Changing a nanobody against a DUF503 protein

The target is a DUF503 domain-containing protein from Bacillales, or possibly one domain of it: MIIGTMTCHCRVPASTSLKDKRRVIKSVITRIKNRYNVSIAEVDMQDHQQLATIGMGVVANTKKQVERELNFALKVLDGEHELEVLSVDHWVG

The starting nanobody, numbered sequentially like the target, is: QVQLVESGGALVQPGGSLRLSCAASGFTLSDYGTRWYRQAPGKEREWVAGMNNLGDRLSYEDSVKGRFTISRDDARNTVYLQMNSLKPEDTAVYYCNVLTVYNYWGQGTQVTVSS

Predicted starting complex, target first:
């Protein structure tokens, strides 16, 4: 059993309110949950008007499969028009 | 092996220009989002500019917007940072990175803006 995680440090540059930021974050999380077998949530910066930290986790039989699923989810985040991914931190066990 | 090598850093006067290069080997750059970061002495590494994996979305930190341009040459498997109207505040080691599950970083390239 292999477990992998990724922490994505993001911003919503056009956000003018906490409600605005949370709308964008909820939308992208829902889209990723609907497409991929990943556990995903906002894990830090929940009260920040523009910043968000999104955490993702995957369990699979191989390191390659864990990395593939996390990369797919990251490409969705990176492609989101209202969100900028600034950096990522990754761990695989 | 995945490798990223930054180059092009130099000492320049305020108002000058530099073009940084980040050459990749062991993978295809156009499959990933790319990012430029910088780190000044005694400070944390900060995000500067980014290009998404498709290359159709570019973004910049507010203080460099209008002065810096990120671009990519797929044939050379290289991403660039064109830096114009350089200021002393831009002095830092510059790093490129790709958005992936792998933590690959090069050695960086030093940019110094001083009279």

Every structure and outcome here is a prediction, untested by experiment.

The first mutant, V101→D in the nanobody's CDR3, underperforms the starting design in silico. The valine sits against the target's M6, E67, L70, N71 and H90, and its backbone hydrogen-bonds to the last two. With aspartate, no reliable binding position emerges, probably because a negative charge suits neither the greasy M6 and L70 nor the acidic E67.

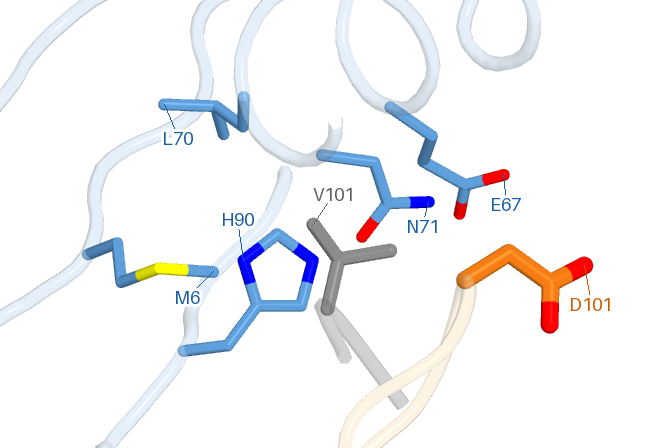
V101→D overlaid on the earlier pose near target M6, E67, L70, N71 and H90, with the old side chain gray, the new one orange and target residues blue. These views use one predicted model apiece and draw its polar contacts as dashes; the text follows the consensus of the predictions, so the two can differ.

With L99→I + T100→V, also in CDR3, predicted affinity falls sharply. In the incumbent, still the starting design, L99 rests on target V85 and V88, and T100 hydrogen-bonds to target N71. Valine lacks threonine's hydroxyl and isoleucine branches closer to the backbone than leucine, but the mutant's placement is too uncertain to say which matters.

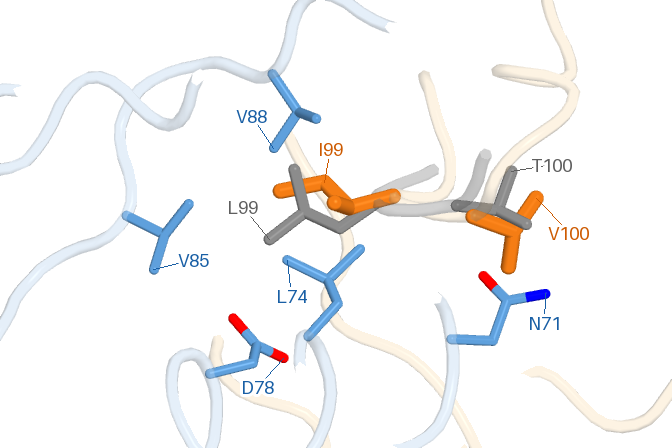
L99→I + T100→V beside target N71, L74, D78, V85 and V88.

R35→I + Y102→K performs about like the incumbent in silico. In CDR1, isoleucine trades a salt bridge to target D78 and a hydrogen bond to the V85 backbone for contact with L86. In CDR3, lysine turns packing against target E67 into a salt bridge. Framework contacts with target R11 and S87 disappear. Gains and losses may cancel, and neither change is kept.

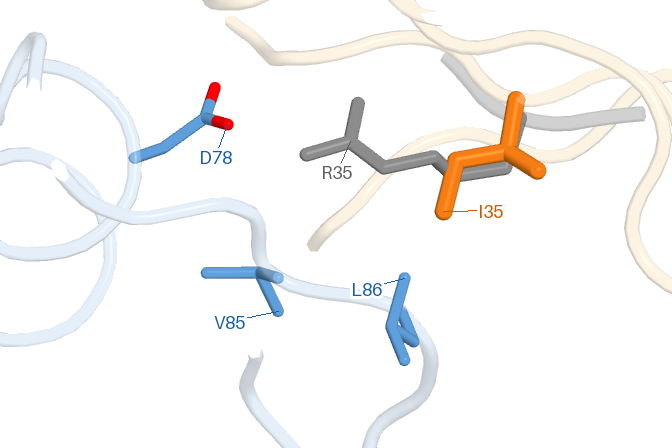
R35→I with target D78, V85 and L86.

N53→Y, in CDR2, is predicted to stabilize the complex substantially. Asparagine offers only a backbone hydrogen bond to target D78. Tyrosine keeps it and also lies against K75, D78 and G79, while the nanobody's D56 gains a hydrogen bond to target H81. A broad ring plausibly covers this stretch of helix better, especially where glycine leaves room. This mutant becomes the incumbent.

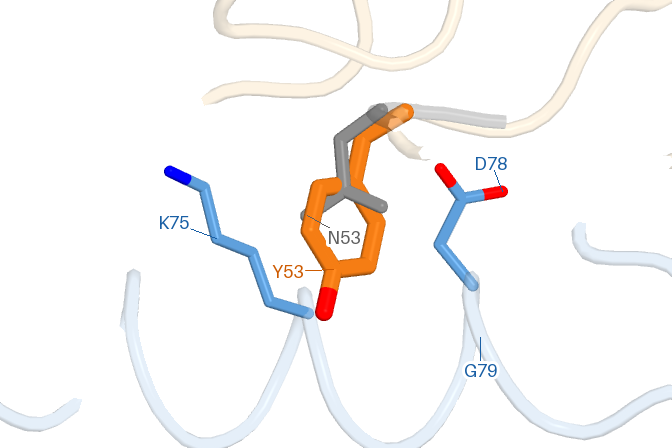
N53→Y with target K75, D78 and G79.

T100→I + V101→R underperforms by a wide margin in silico. Isoleucine settles against target N71, which T100 only grazes in the incumbent's model. Arginine, however, finds no lasting contact, giving up valine's packing on target M6, E67, L70 and N71 and its backbone bond to N71. Small gains elsewhere do not compensate. Arginine is the likelier cause, though the changes are not separated.

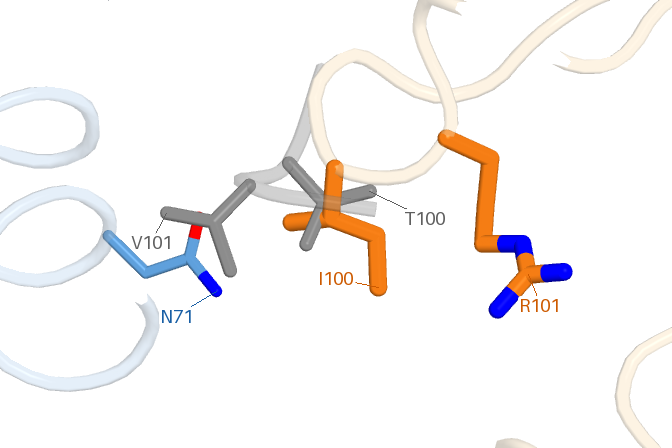
T100→I + V101→R near target N71, with the old nanobody overlaid on the new pose.

Predicted affinity drops steeply with D31→T + G33→P in CDR1. The incumbent's D31 backbone hydrogen-bonds to target K75, and G33 just brushes target D78. The mutant cannot be placed with confidence. Proline restricts the backbone where glycine allows freedom, so it may distort the loop.

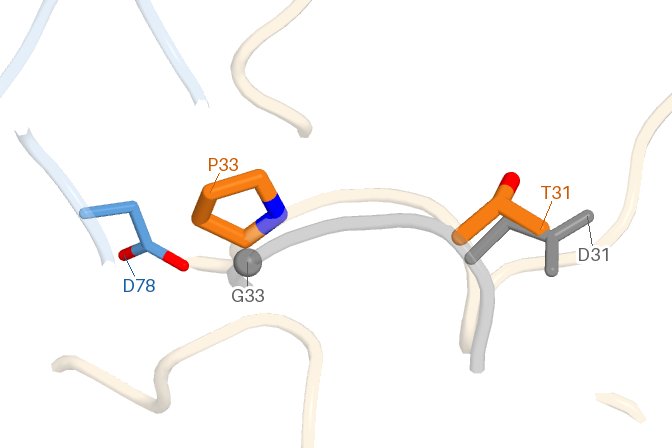
D31→T + G33→P near target D78.

N103→S, in CDR3, outperforms the incumbent in silico and replaces it. Asparagine leans on target H90, whereas the smaller serine has no persistent contact with the target. The contacts do not explain this gain.

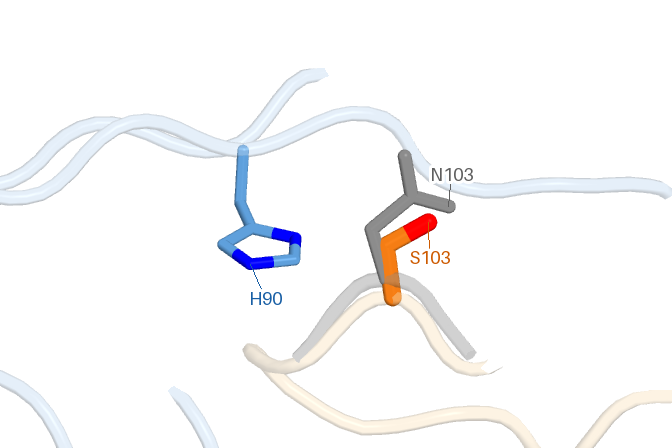
N103→S beside target H90.

S59→F + T100→Y raises predicted affinity. In CDR2, serine touches only target E84, while phenylalanine also reaches the hydrophobic L86. In CDR3, tyrosine packs against target N71 in place of threonine's hydrogen bond. The neighboring Y102 gains contacts with target K63 and H90, although R57 leaves target E84 and V101 leaves target M6. Broader coverage may explain the gain, but neither ring can be credited alone. Both join the incumbent.

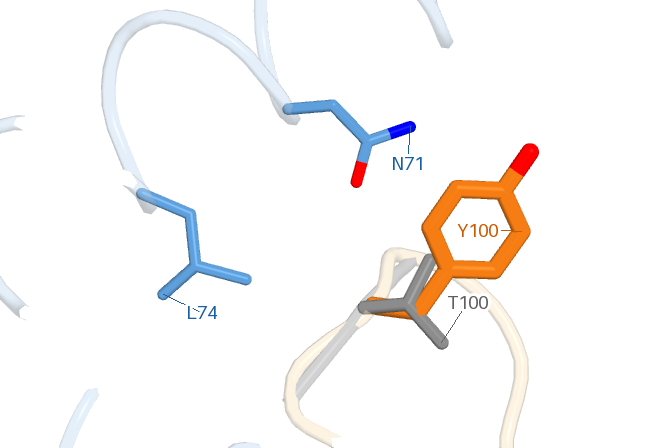
T100→Y with target N71 and L74.

N52→H, in CDR2, is predicted to destabilize the complex. Histidine touches target D78 as asparagine does, but the adjacent Y53 loses its packing on target K75 and D78 and its backbone bond to D78. V101 regains target M6, apparently too little to compensate. The larger residue seems to nudge its neighbor out of place.

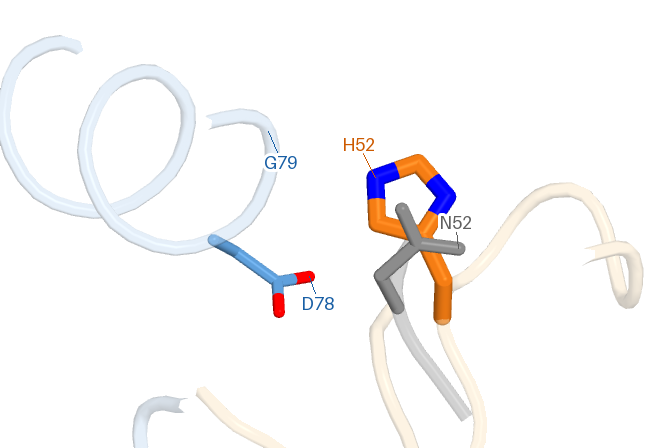
N52→H with target D78 and G79.

D31→G leaves predicted affinity essentially level, and the incumbent stays. The hydrogen bond to target K75 comes from the backbone, so glycine makes it too. The aspartate side chain looks dispensable, which points toward proline as the trouble in D31→T + G33→P.

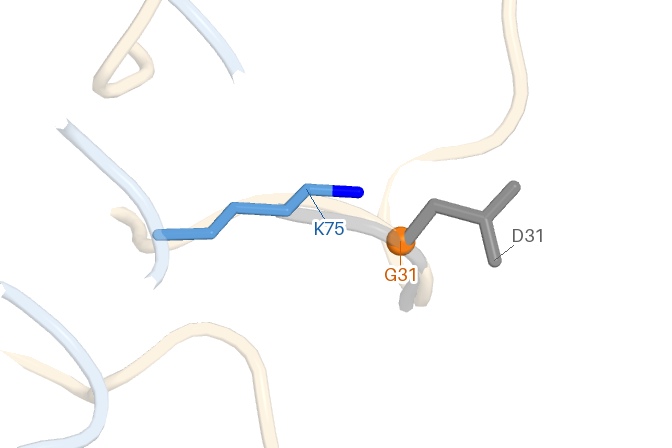
D31→G beside target K75.

F59→Y + Y102→F underperforms in silico. Position 59 gains a hydroxyl and loses contact with target L86, keeping only E84. Position 102 loses a hydroxyl, and with it hydrogen bonds to target K63 and E67, though its ring still packs against them and H90. V101 also trades packing on target N71 for M6. Either change could be responsible, since each seems to match its surroundings less well.

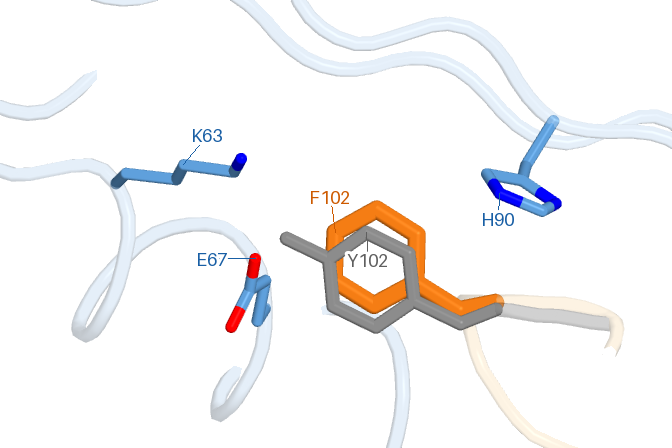
Y102→F with target K63, E67 and H90.

G33→H + L99→N is predicted to destabilize the complex severely, and the mutant has no dependable binding position. The incumbent's L99 nestles among target L74, D78, V85 and V88, a mostly hydrophobic patch ill suited to a polar amide. Histidine, meanwhile, adds bulk where glycine skims target D78. Either could account for the loss.

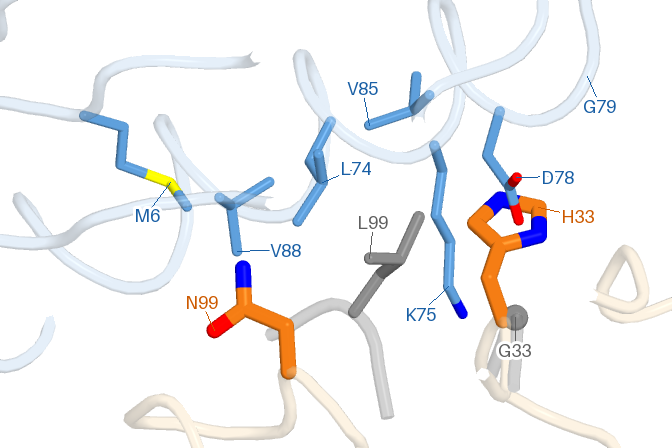
G33→H + L99→N overlaid on the earlier pose, with target M6, L74, K75, D78, G79, V85 and V88.

L99→I on its own makes little difference to predicted affinity and is not kept. Isoleucine retains target L74 and V88 but lets go of D78 and V85, and Y102 loses packing on target K63 and H90. Staying hydrophobic appears sufficient here. That casts suspicion on T100→V, or the combination, in the earlier pair, although the background has since changed.

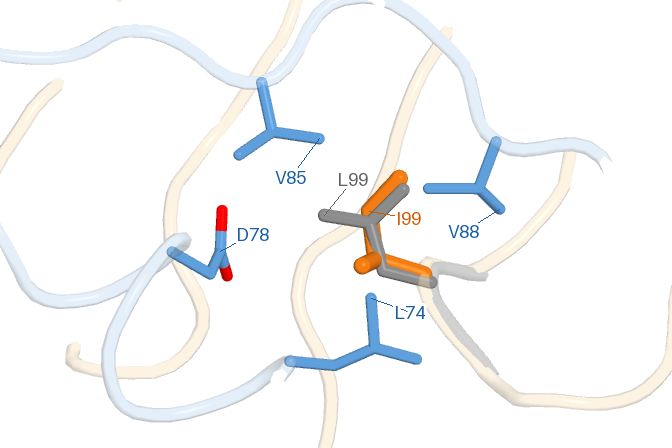
L99→I with target L74, D78, V85 and V88.

For G33→L + R35→K, predicted affinity falls a long way, and the model cannot settle on a binding position. Lysine keeps the charge but may not reach both target D78 and the V85 backbone as arginine does. Leucine could crowd D78. Since a mutant carrying I35 holds level, the glycine replacement is the stronger suspect, though it is never made alone.

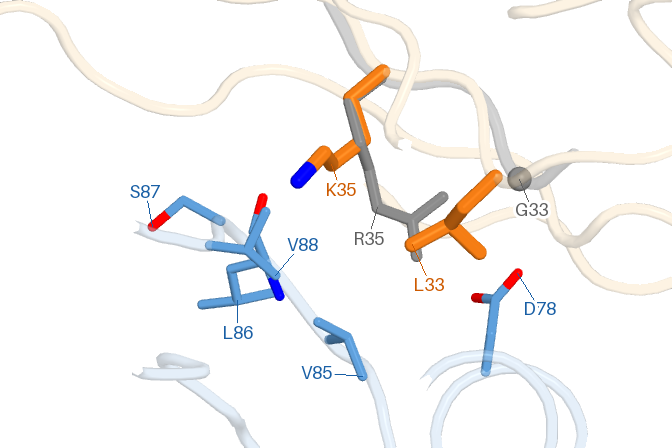
G33→L + R35→K overlaid on the earlier pose, with target D78, V85, L86, S87 and V88.

R35→D greatly underperforms in silico, with no trustworthy placement on the target. It removes arginine's bonds to target D78 and V85 and would bring a negative charge near D78. Isoleucine gives up the same bonds with little net effect, albeit alongside Y102→K, so repulsion probably contributes beyond the lost salt bridge.

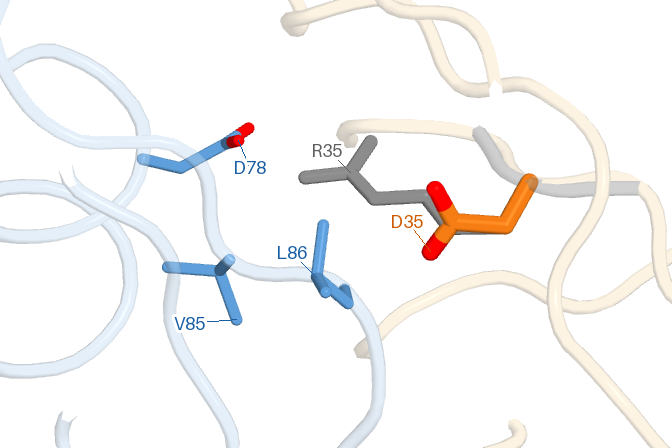
R35→D overlaid on the earlier pose, with target D78, V85 and L86.

F59→R is predicted to destabilize the complex markedly. Arginine still touches target E84, without forming a salt bridge, and hydrogen-bonds to the target's H81 backbone, but it abandons L86. G33 gains a backbone bond to target D78, while framework W47 and Y60 lose target R11 and Y37 loses target S87. The long, charged side chain seems to unseat this side of the interface.

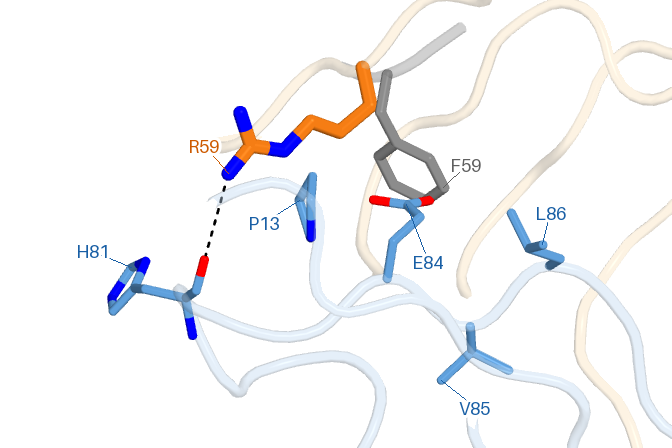
F59→R with target P13, H81, E84, V85 and L86.

The best design carries N53→Y + S59→F + T100→Y + N103→S and far outperforms the start in silico, with a confidently predicted interface: QVQLVESGGALVQPGGSLRLSCAASGFTLSDYGTRWYRQAPGKEREWVAGMNYLGDRLFYEDSVKGRFTISRDDARNTVYLQMNSLKPEDTAVYYCNVLYVYSYWGQGTQVTVSS

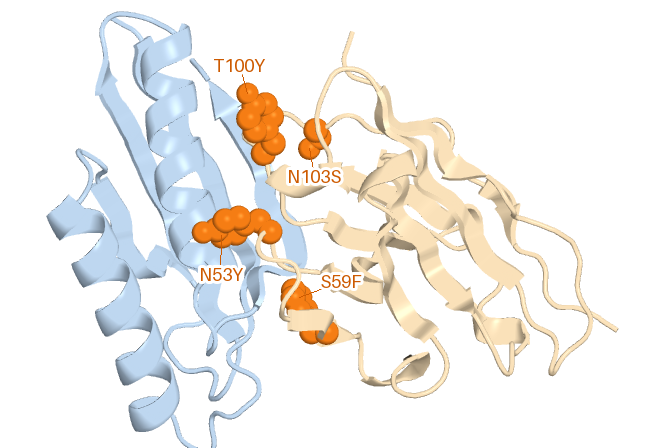
The final complex, with the target pale blue, the nanobody pale orange and the changed side chains as orange spheres.

The predictions favor a nanobody that spans the target's helix from K63 to G79 and the strand from E84 to H90. In CDR3, that means leucine or isoleucine at 99 against target L74 and V88, and a compact hydrophobic residue at 101 by target L70. Tyrosine suits 102, where it hydrogen-bonds to target K63 and E67, and serine is preferred to asparagine at 103.

Aromatic rings add coverage. The clearest case is Y53 over target K75, D78 and G79, while F59 on target L86 and Y100 on target N71 are supported as a pair. R35 complements target D78, though a mutant without it can hold level. Framework Y37, W47, Y60 and D62 complete the modelled interface around target R11, L86 and S87.

The predictions argue against a charge at 101, an acid at 35, histidine at 52 and arginine at 59. G33 is safest left alone, since every mutant replacing it does far worse in silico, although each also carries a second change.